Researcher: The binder covers a strand edge and a neighbouring helix on single-stranded DNA-binding protein from Clostridiaceae.

The target sequence is: MNKVIMVGRITKDSELIQLEGSTRSVIKFVLAVNRRFSKKNEERDADFISVVYWSNYGDKIQPYLLKGKLIGISGKITTRSYTGADGSKKYITEVEADNIQFLENKKENLVQENVM

The starting minibinder, 75 residues long, is: GNNLSSSERYYVLRLDLIDKDGNLSTLNFRLSEDREEALRAARRIAREWEEDGIEAKLTLIKGDKEEVIARFKKQ

Here is the predicted structure of the unmutated complex.
């Protein structure tokens, strides 16, 4: 079983990558997941997790995945490899999201207005 | 699911997107605890996705209850 569930904030606007000759696209972003025992004076009081999300509607989905958005995701941990410039094999670990939950209202409305 | 404390309090809109190859993508939007406000937000989101060439199903969820509020078929 390979399952990841995280809640965090997107660190900068997601990148949309269209695949040549295909309707498939991938949306890539980094999710900042706060640690339970963070010190108030450290800017890196979060884990920064690379996330990929596959969709043929990436151009309509990417605008929901912008810097500062609070989202929940579920998916699986994946690895991929590439050959470095020195010929060595490198591994990258990413979360492949299969479900994204938007936990705040859209940008067109004030977010905190919706709580009460 | 994650953070189970929110799933029974809030309406959630599930947006299921089906592409021409049959691949499914799913997005969820946590909405209001108030049904009328949640429906209003859900309909607003549905309009953003009501577009030629998009096949989608939108389901309003609270707890164990689900209600399909819109279906869009690709031509």

Modeller: Every structure here, and every gain, loss or tie, is a computed estimate rather than a measurement. The binder's second strand pairs with target I100 and F102, while its helix meets target K60 and Y64.

Researcher: Binder E48, in that helix, hydrogen-bonds to target Y64 and, through its backbone, to K60. Where does E48Y land relative to the starting design?

Modeller: Above it in the predictions, so it becomes the running best. Tyrosine keeps the backbone bond, adds one to K60's backbone, and packs against target K60, Y64 and V111. The ring probably covers this patch better than glutamate does.

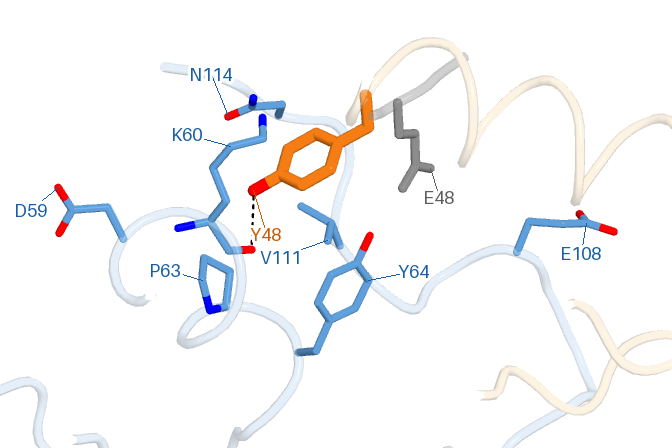
E48Y near target K60, Y64 and V111, with the old side chain gray, the new one orange and target residues blue. The close-ups each come from a single predicted structure, whose polar contacts are dashed; the text follows the consensus of the predictions, so the two can differ.

Researcher: Binder S25 grazes target Y53, and R44 grazes target E113. Would binding be better or worse after S25T and R44K?

Modeller: Better, as modelled, and both carry forward. T25 rests against target Y57, while K44 has no lasting contact. Hydrogen bonds to target Y57 and N99 disappear, along with some packing on N56. Threonine's extra methyl may help, but neither swap is tested alone.

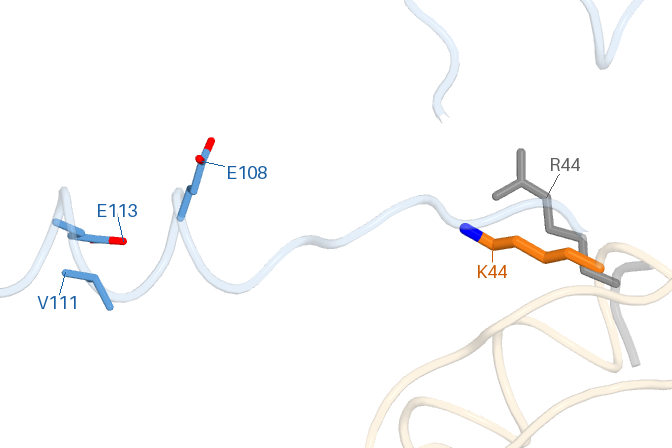
R44K near target E108, V111 and E113.

Researcher: Binder F29 lies against target Y64 and F102, R30 bonds to target F102 and L103, and E33 has no steady partner. Does the F29I, R30Y, E33Y mutant lose affinity?

Modeller: Yes, a large loss is predicted, and no reliable binding arrangement emerges. Removing a ring from between two target aromatics is a plausible cause, though the other swaps could contribute.

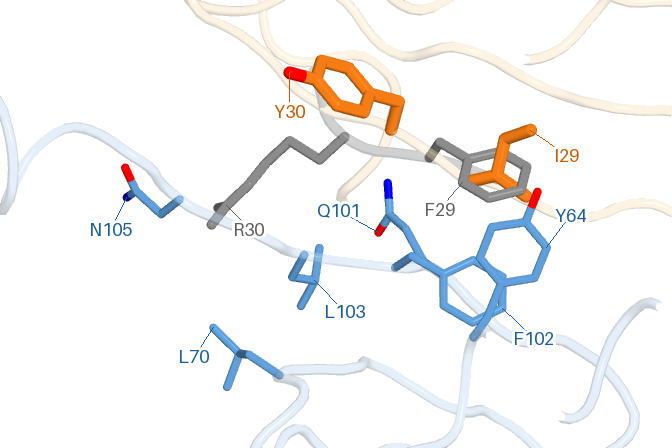
R30Y and F29I overlaid on the earlier pose, near target Y64, F102 and L103.

Researcher: I'm deciding whether to order F29Y with Y48G. Both original rings touch target Y64, with F29 also on F102 and Y48 on K60. Better or worse than the running best?

Modeller: Far worse in the predictions, with no trustworthy pose. Glycine removes a ring and tends to destabilize helices, while the added hydroxyl at 29 may suit its greasy surroundings poorly.

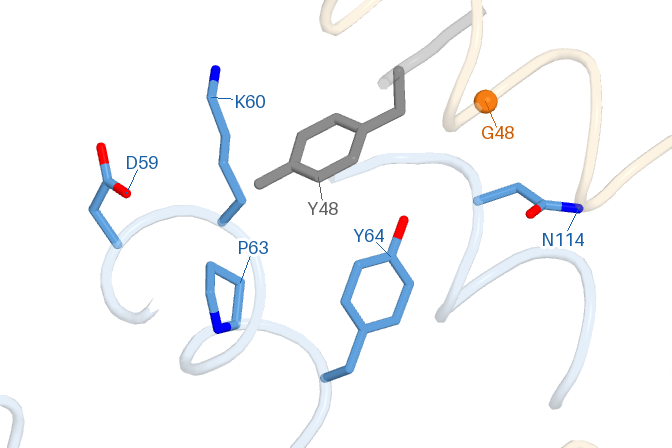
Y48G near target K60, P63 and Y64.

Researcher: Binder Y10 has no steady contact, Y48 leans on target K60 and Y64, and E51 forms a salt bridge with K60. Where does Y10K, Y48W, E51D land?

Modeller: Below the running best, by prediction, and the pose shifts. W48 keeps tyrosine's contacts and K10 still has no partner, but D51 only brushes K60. Aspartate may be too short for the salt bridge.

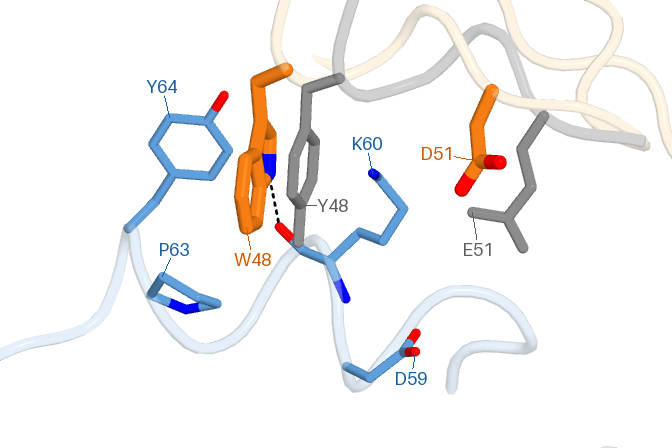
Y48W and E51D near target K60 and Y64.

Researcher: Binder G1 has no regular partner. N28 and R30 pair with the target strand and lie against its Q101 and L103, respectively. Better or worse after G1Y, N28L and R30Q?

Modeller: Better, computationally, and this mutant becomes the running best. L28 and Q30 preserve those contacts, as backbone pairing can survive a change of side chain. Y1 skims target N99, and binder L4 gains a backbone hydrogen bond to target Q101. A better-seated N-terminus may help, but no single swap can take the credit.

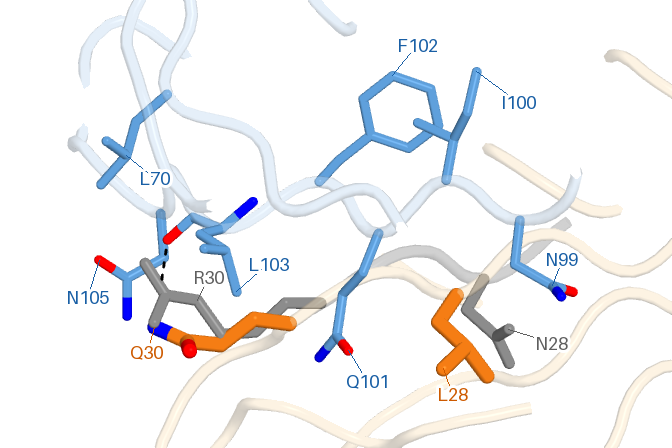
R30Q and N28L near target I100, Q101, F102 and L103.

Researcher: Binder L17 sits against target Y57, and L31 just reaches target N105. Does L17Q with L31Q lose affinity?

Modeller: Yes, predicted affinity falls sharply, and the binder docks differently. Q17 meets target K106 and K107, while Q31 bonds to target W54 and D98. Making both leucines polar may undermine the original fit or the binder's own packing.

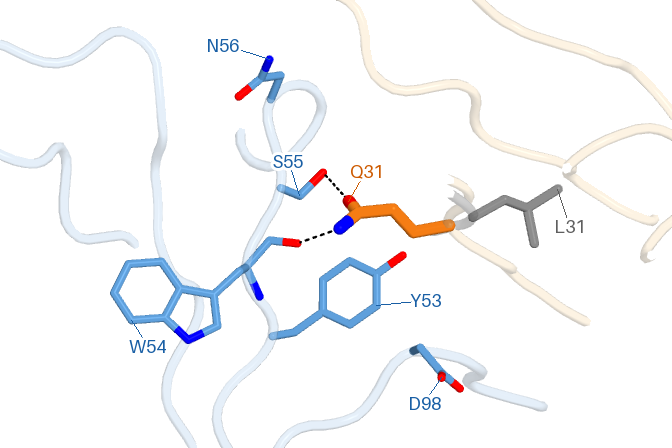
L31Q near target W54 and D98, with the old binder overlaid on the new pose.

Researcher: Binder K44, in the helix, has no steady hold on the target. If I order K44L, should I expect better or worse binding?

Modeller: Much worse, according to the model. L44 has no steady contact either, yet binder N3 loses its bond to target Q101, and L4 leaves target I5. The contacts at 44 don't explain this.

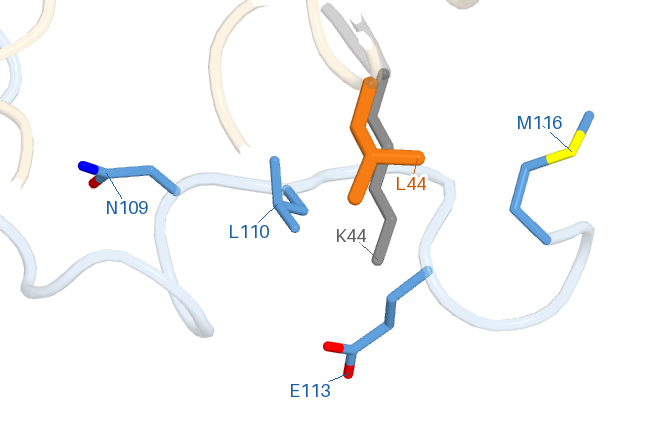
K44L near target L110, E113 and M116.

Researcher: Binder F29 touches target Y64 and F102. W49 packs against target Y57, K60, I61 and Y64, also hydrogen-bonding to Y64. Where does F29M with W49Q land?

Modeller: Far below the running best, with no dependable pose predicted. Two flexible side chains probably cannot replace the broad surfaces of those rings.

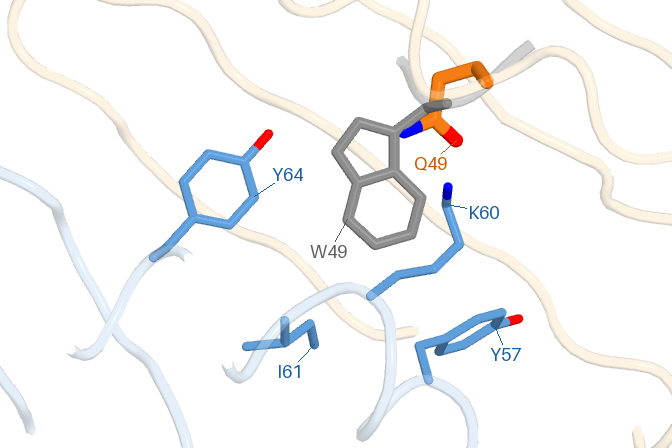
W49Q overlaid on the earlier pose, near target Y57, K60, I61 and Y64.

Researcher: Binder N2 brushes target I5, S74 and Q101, I18 brushes target Y57, and E37 has no stable contact. Better or worse after N2L, I18Q and E37Q?

Modeller: Neither, predicted binding is similar, so the running best stays. L2 packs against I5, Q18 still skims Y57, and Q37 finds no partner. These positions seem peripheral.

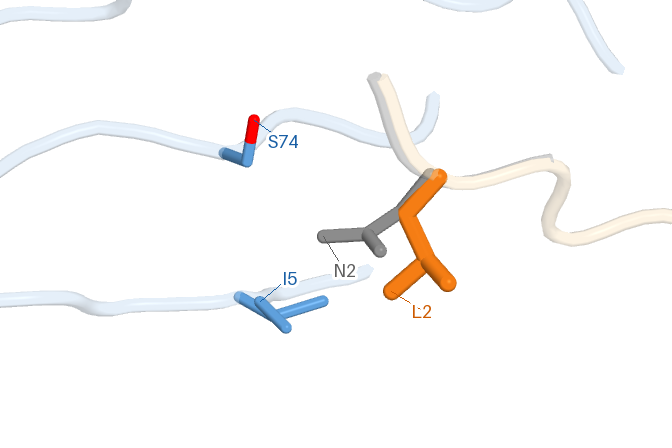
N2L near target I5 and S74.

Researcher: Binder I45 lightly touches target Y64, and Y48 rests on target K60 and Y64. Does I45S with Y48L lose affinity?

Modeller: Yes, the computed loss is large. S45 loses touch, and L48 turns to target Q112 and M116. Binder W49 comes off target Y57 and I61, and T25 off Y57. New contacts, including a salt bridge from binder D52 to K60, apparently cannot make up for that lost packing.

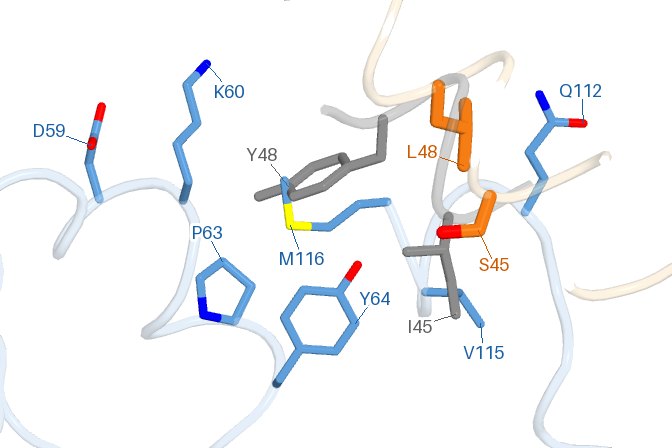
Y48L and I45S near target K60, Y64, Q112 and M116.

Researcher: I'm considering ordering W49I alone, replacing the ring that spans target Y57, K60, I61 and Y64. Better or worse?

Modeller: Predicted binding drops steeply, and no convincing pose remains. This isolates W49, and hydrophobicity alone seems insufficient: isoleucine lacks tryptophan's breadth and its hydrogen-bond donor.

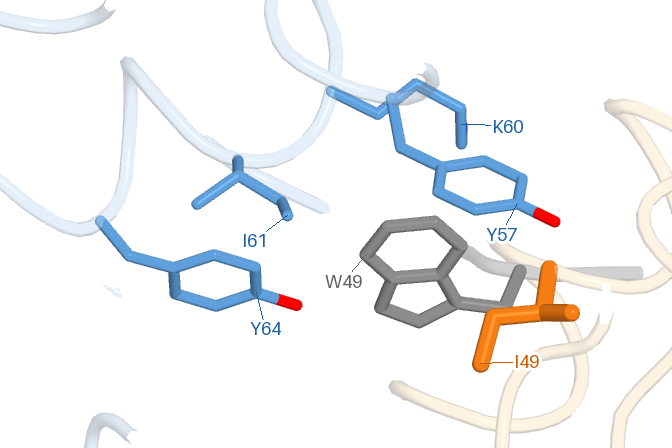
W49I overlaid on the earlier pose, near target Y57, K60, I61 and Y64.

Researcher: Binder T25 contacts target Y57, L28 pairs with the target strand beside Q101, and Y48 covers target K60 and Y64. Where does T25W, L28D, Y48V land?

Modeller: Far below the running best, and the prediction cannot place it reliably. Tryptophan may crowd position 25, aspartate suits strands poorly, and valine suits helices poorly. Any of them could be responsible.

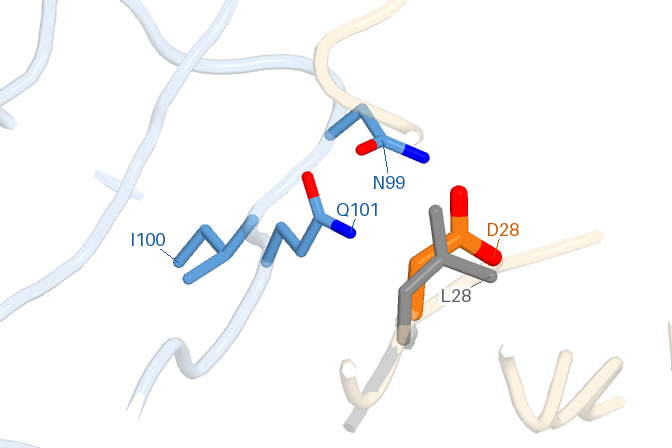
L28D near target N99, I100 and Q101.

Researcher: Binder N2 only skims target I5, S74 and Q101. Better or worse after N2D?

Modeller: Neither, it should be similar in the model, and it isn't carried forward. D2 forms a salt bridge with target K3, but an exposed charge pair on a flexible end probably adds little.

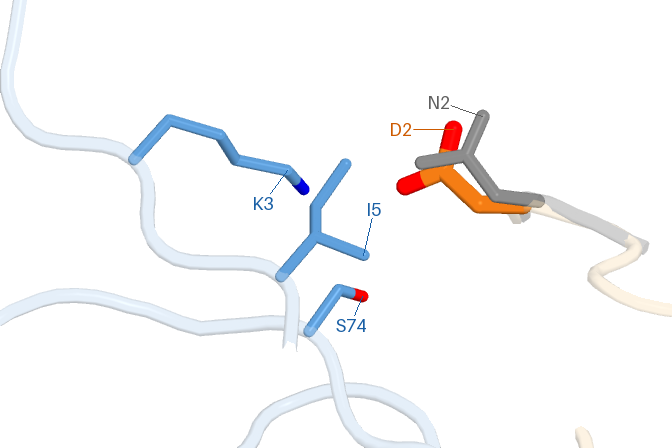
N2D near target K3, I5 and S74.

Researcher: Binder D19 hydrogen-bonds to target N56, T25 lies against target Y57, and A41 has no steady partner. Does D19L, T25W, A41I lose affinity?

Modeller: Yes, heavily in the predictions, which yield no credible pose. Leucine's side chain cannot make aspartate's hydrogen bond, and the two bulkier replacements may not fit. T25W appears in both mutants that lose their pose with a swap at 25, but never alone.

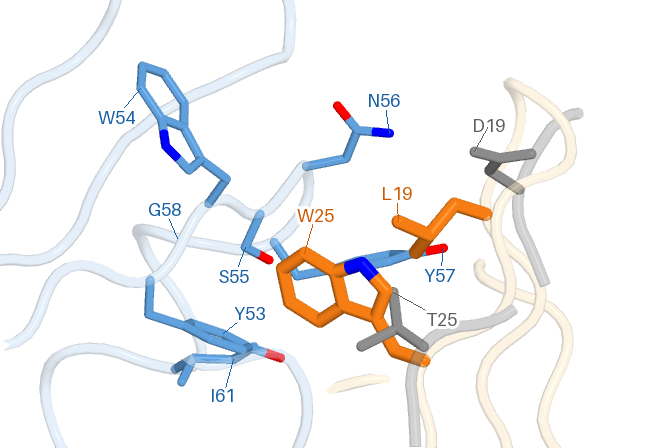
T25W and D19L overlaid on the earlier pose, near target Y53, N56 and Y57.

Researcher: Binder L31 grazes target N105, while Y48 packs against target K60 and Y64. Would an order of L31I with Y48A bind better or worse?

Modeller: Far worse, as computed. I31 still grazes N105, and binder I54 gains contact with target Y57, but A48 keeps only its backbone bond to K60. The missing ring is the likelier cause.

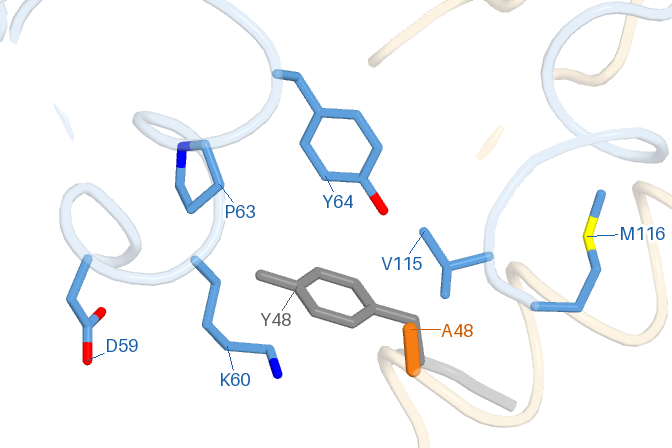
Y48A near target K60, P63 and Y64.

Researcher: Where does D19K land, replacing the binder aspartate that hydrogen-bonds to target N56?

Modeller: Far below the running best in the predictions. K19 rests against N56 without that bond. Binder T25 leaves target Y57, and binder N3 and S5 lose their bonds to target Q101. The short acidic side chain may help position the whole binder.

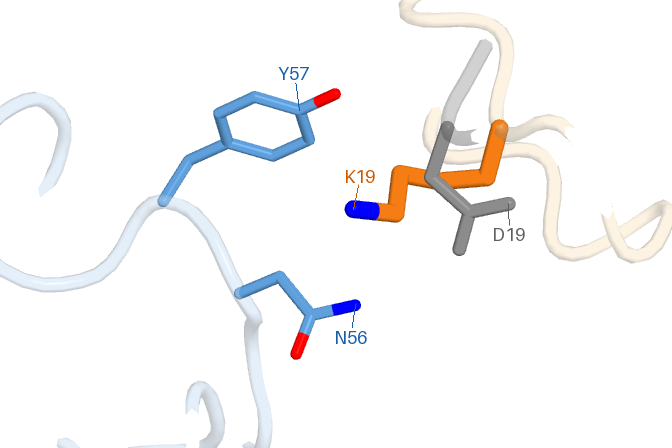
D19K near target N56 and Y57.

Researcher: Which design is best overall?

Modeller: The one carrying G1Y, S25T, N28L, R30Q, R44K and E48Y. It is predicted to bind far better than the start, with a confidently modelled interface.

Its sequence is: YNNLSSSERYYVLRLDLIDKDGNLTTLLFQLSEDREEALRAARKIARYWEEDGIEAKLTLIKGDKEEVIARFKKQ

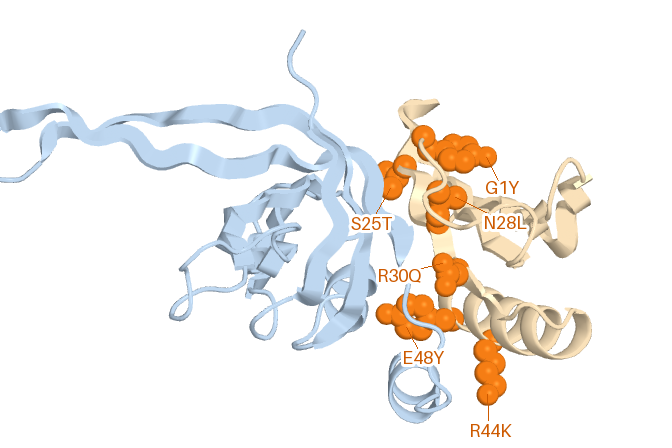
The final complex, with the target pale blue, the binder pale orange and side chains that differ from the start as orange spheres.

Researcher: What does this target want from a binder?

Modeller: The predictions favor backbone pairing from binder positions 28 and 30 to target I100 and F102, with some freedom in those side chains. They also favor an aromatic cluster around target Y64: tryptophan at 49, tyrosine at 48 and probably phenylalanine at 29. Around it, keep binder D19 for target N56 and, more tentatively, E51 for target K60, with L17 and a small residue at 25 against target Y57.

Avoid isoleucine at 49, lysine at 19 and leucine at 44, each costly alone in the models. Combined swaps also argue against losing the rings at 29 and 48 or adding bulk at 25. Extra contacts at position 2 bring no clear predicted gain.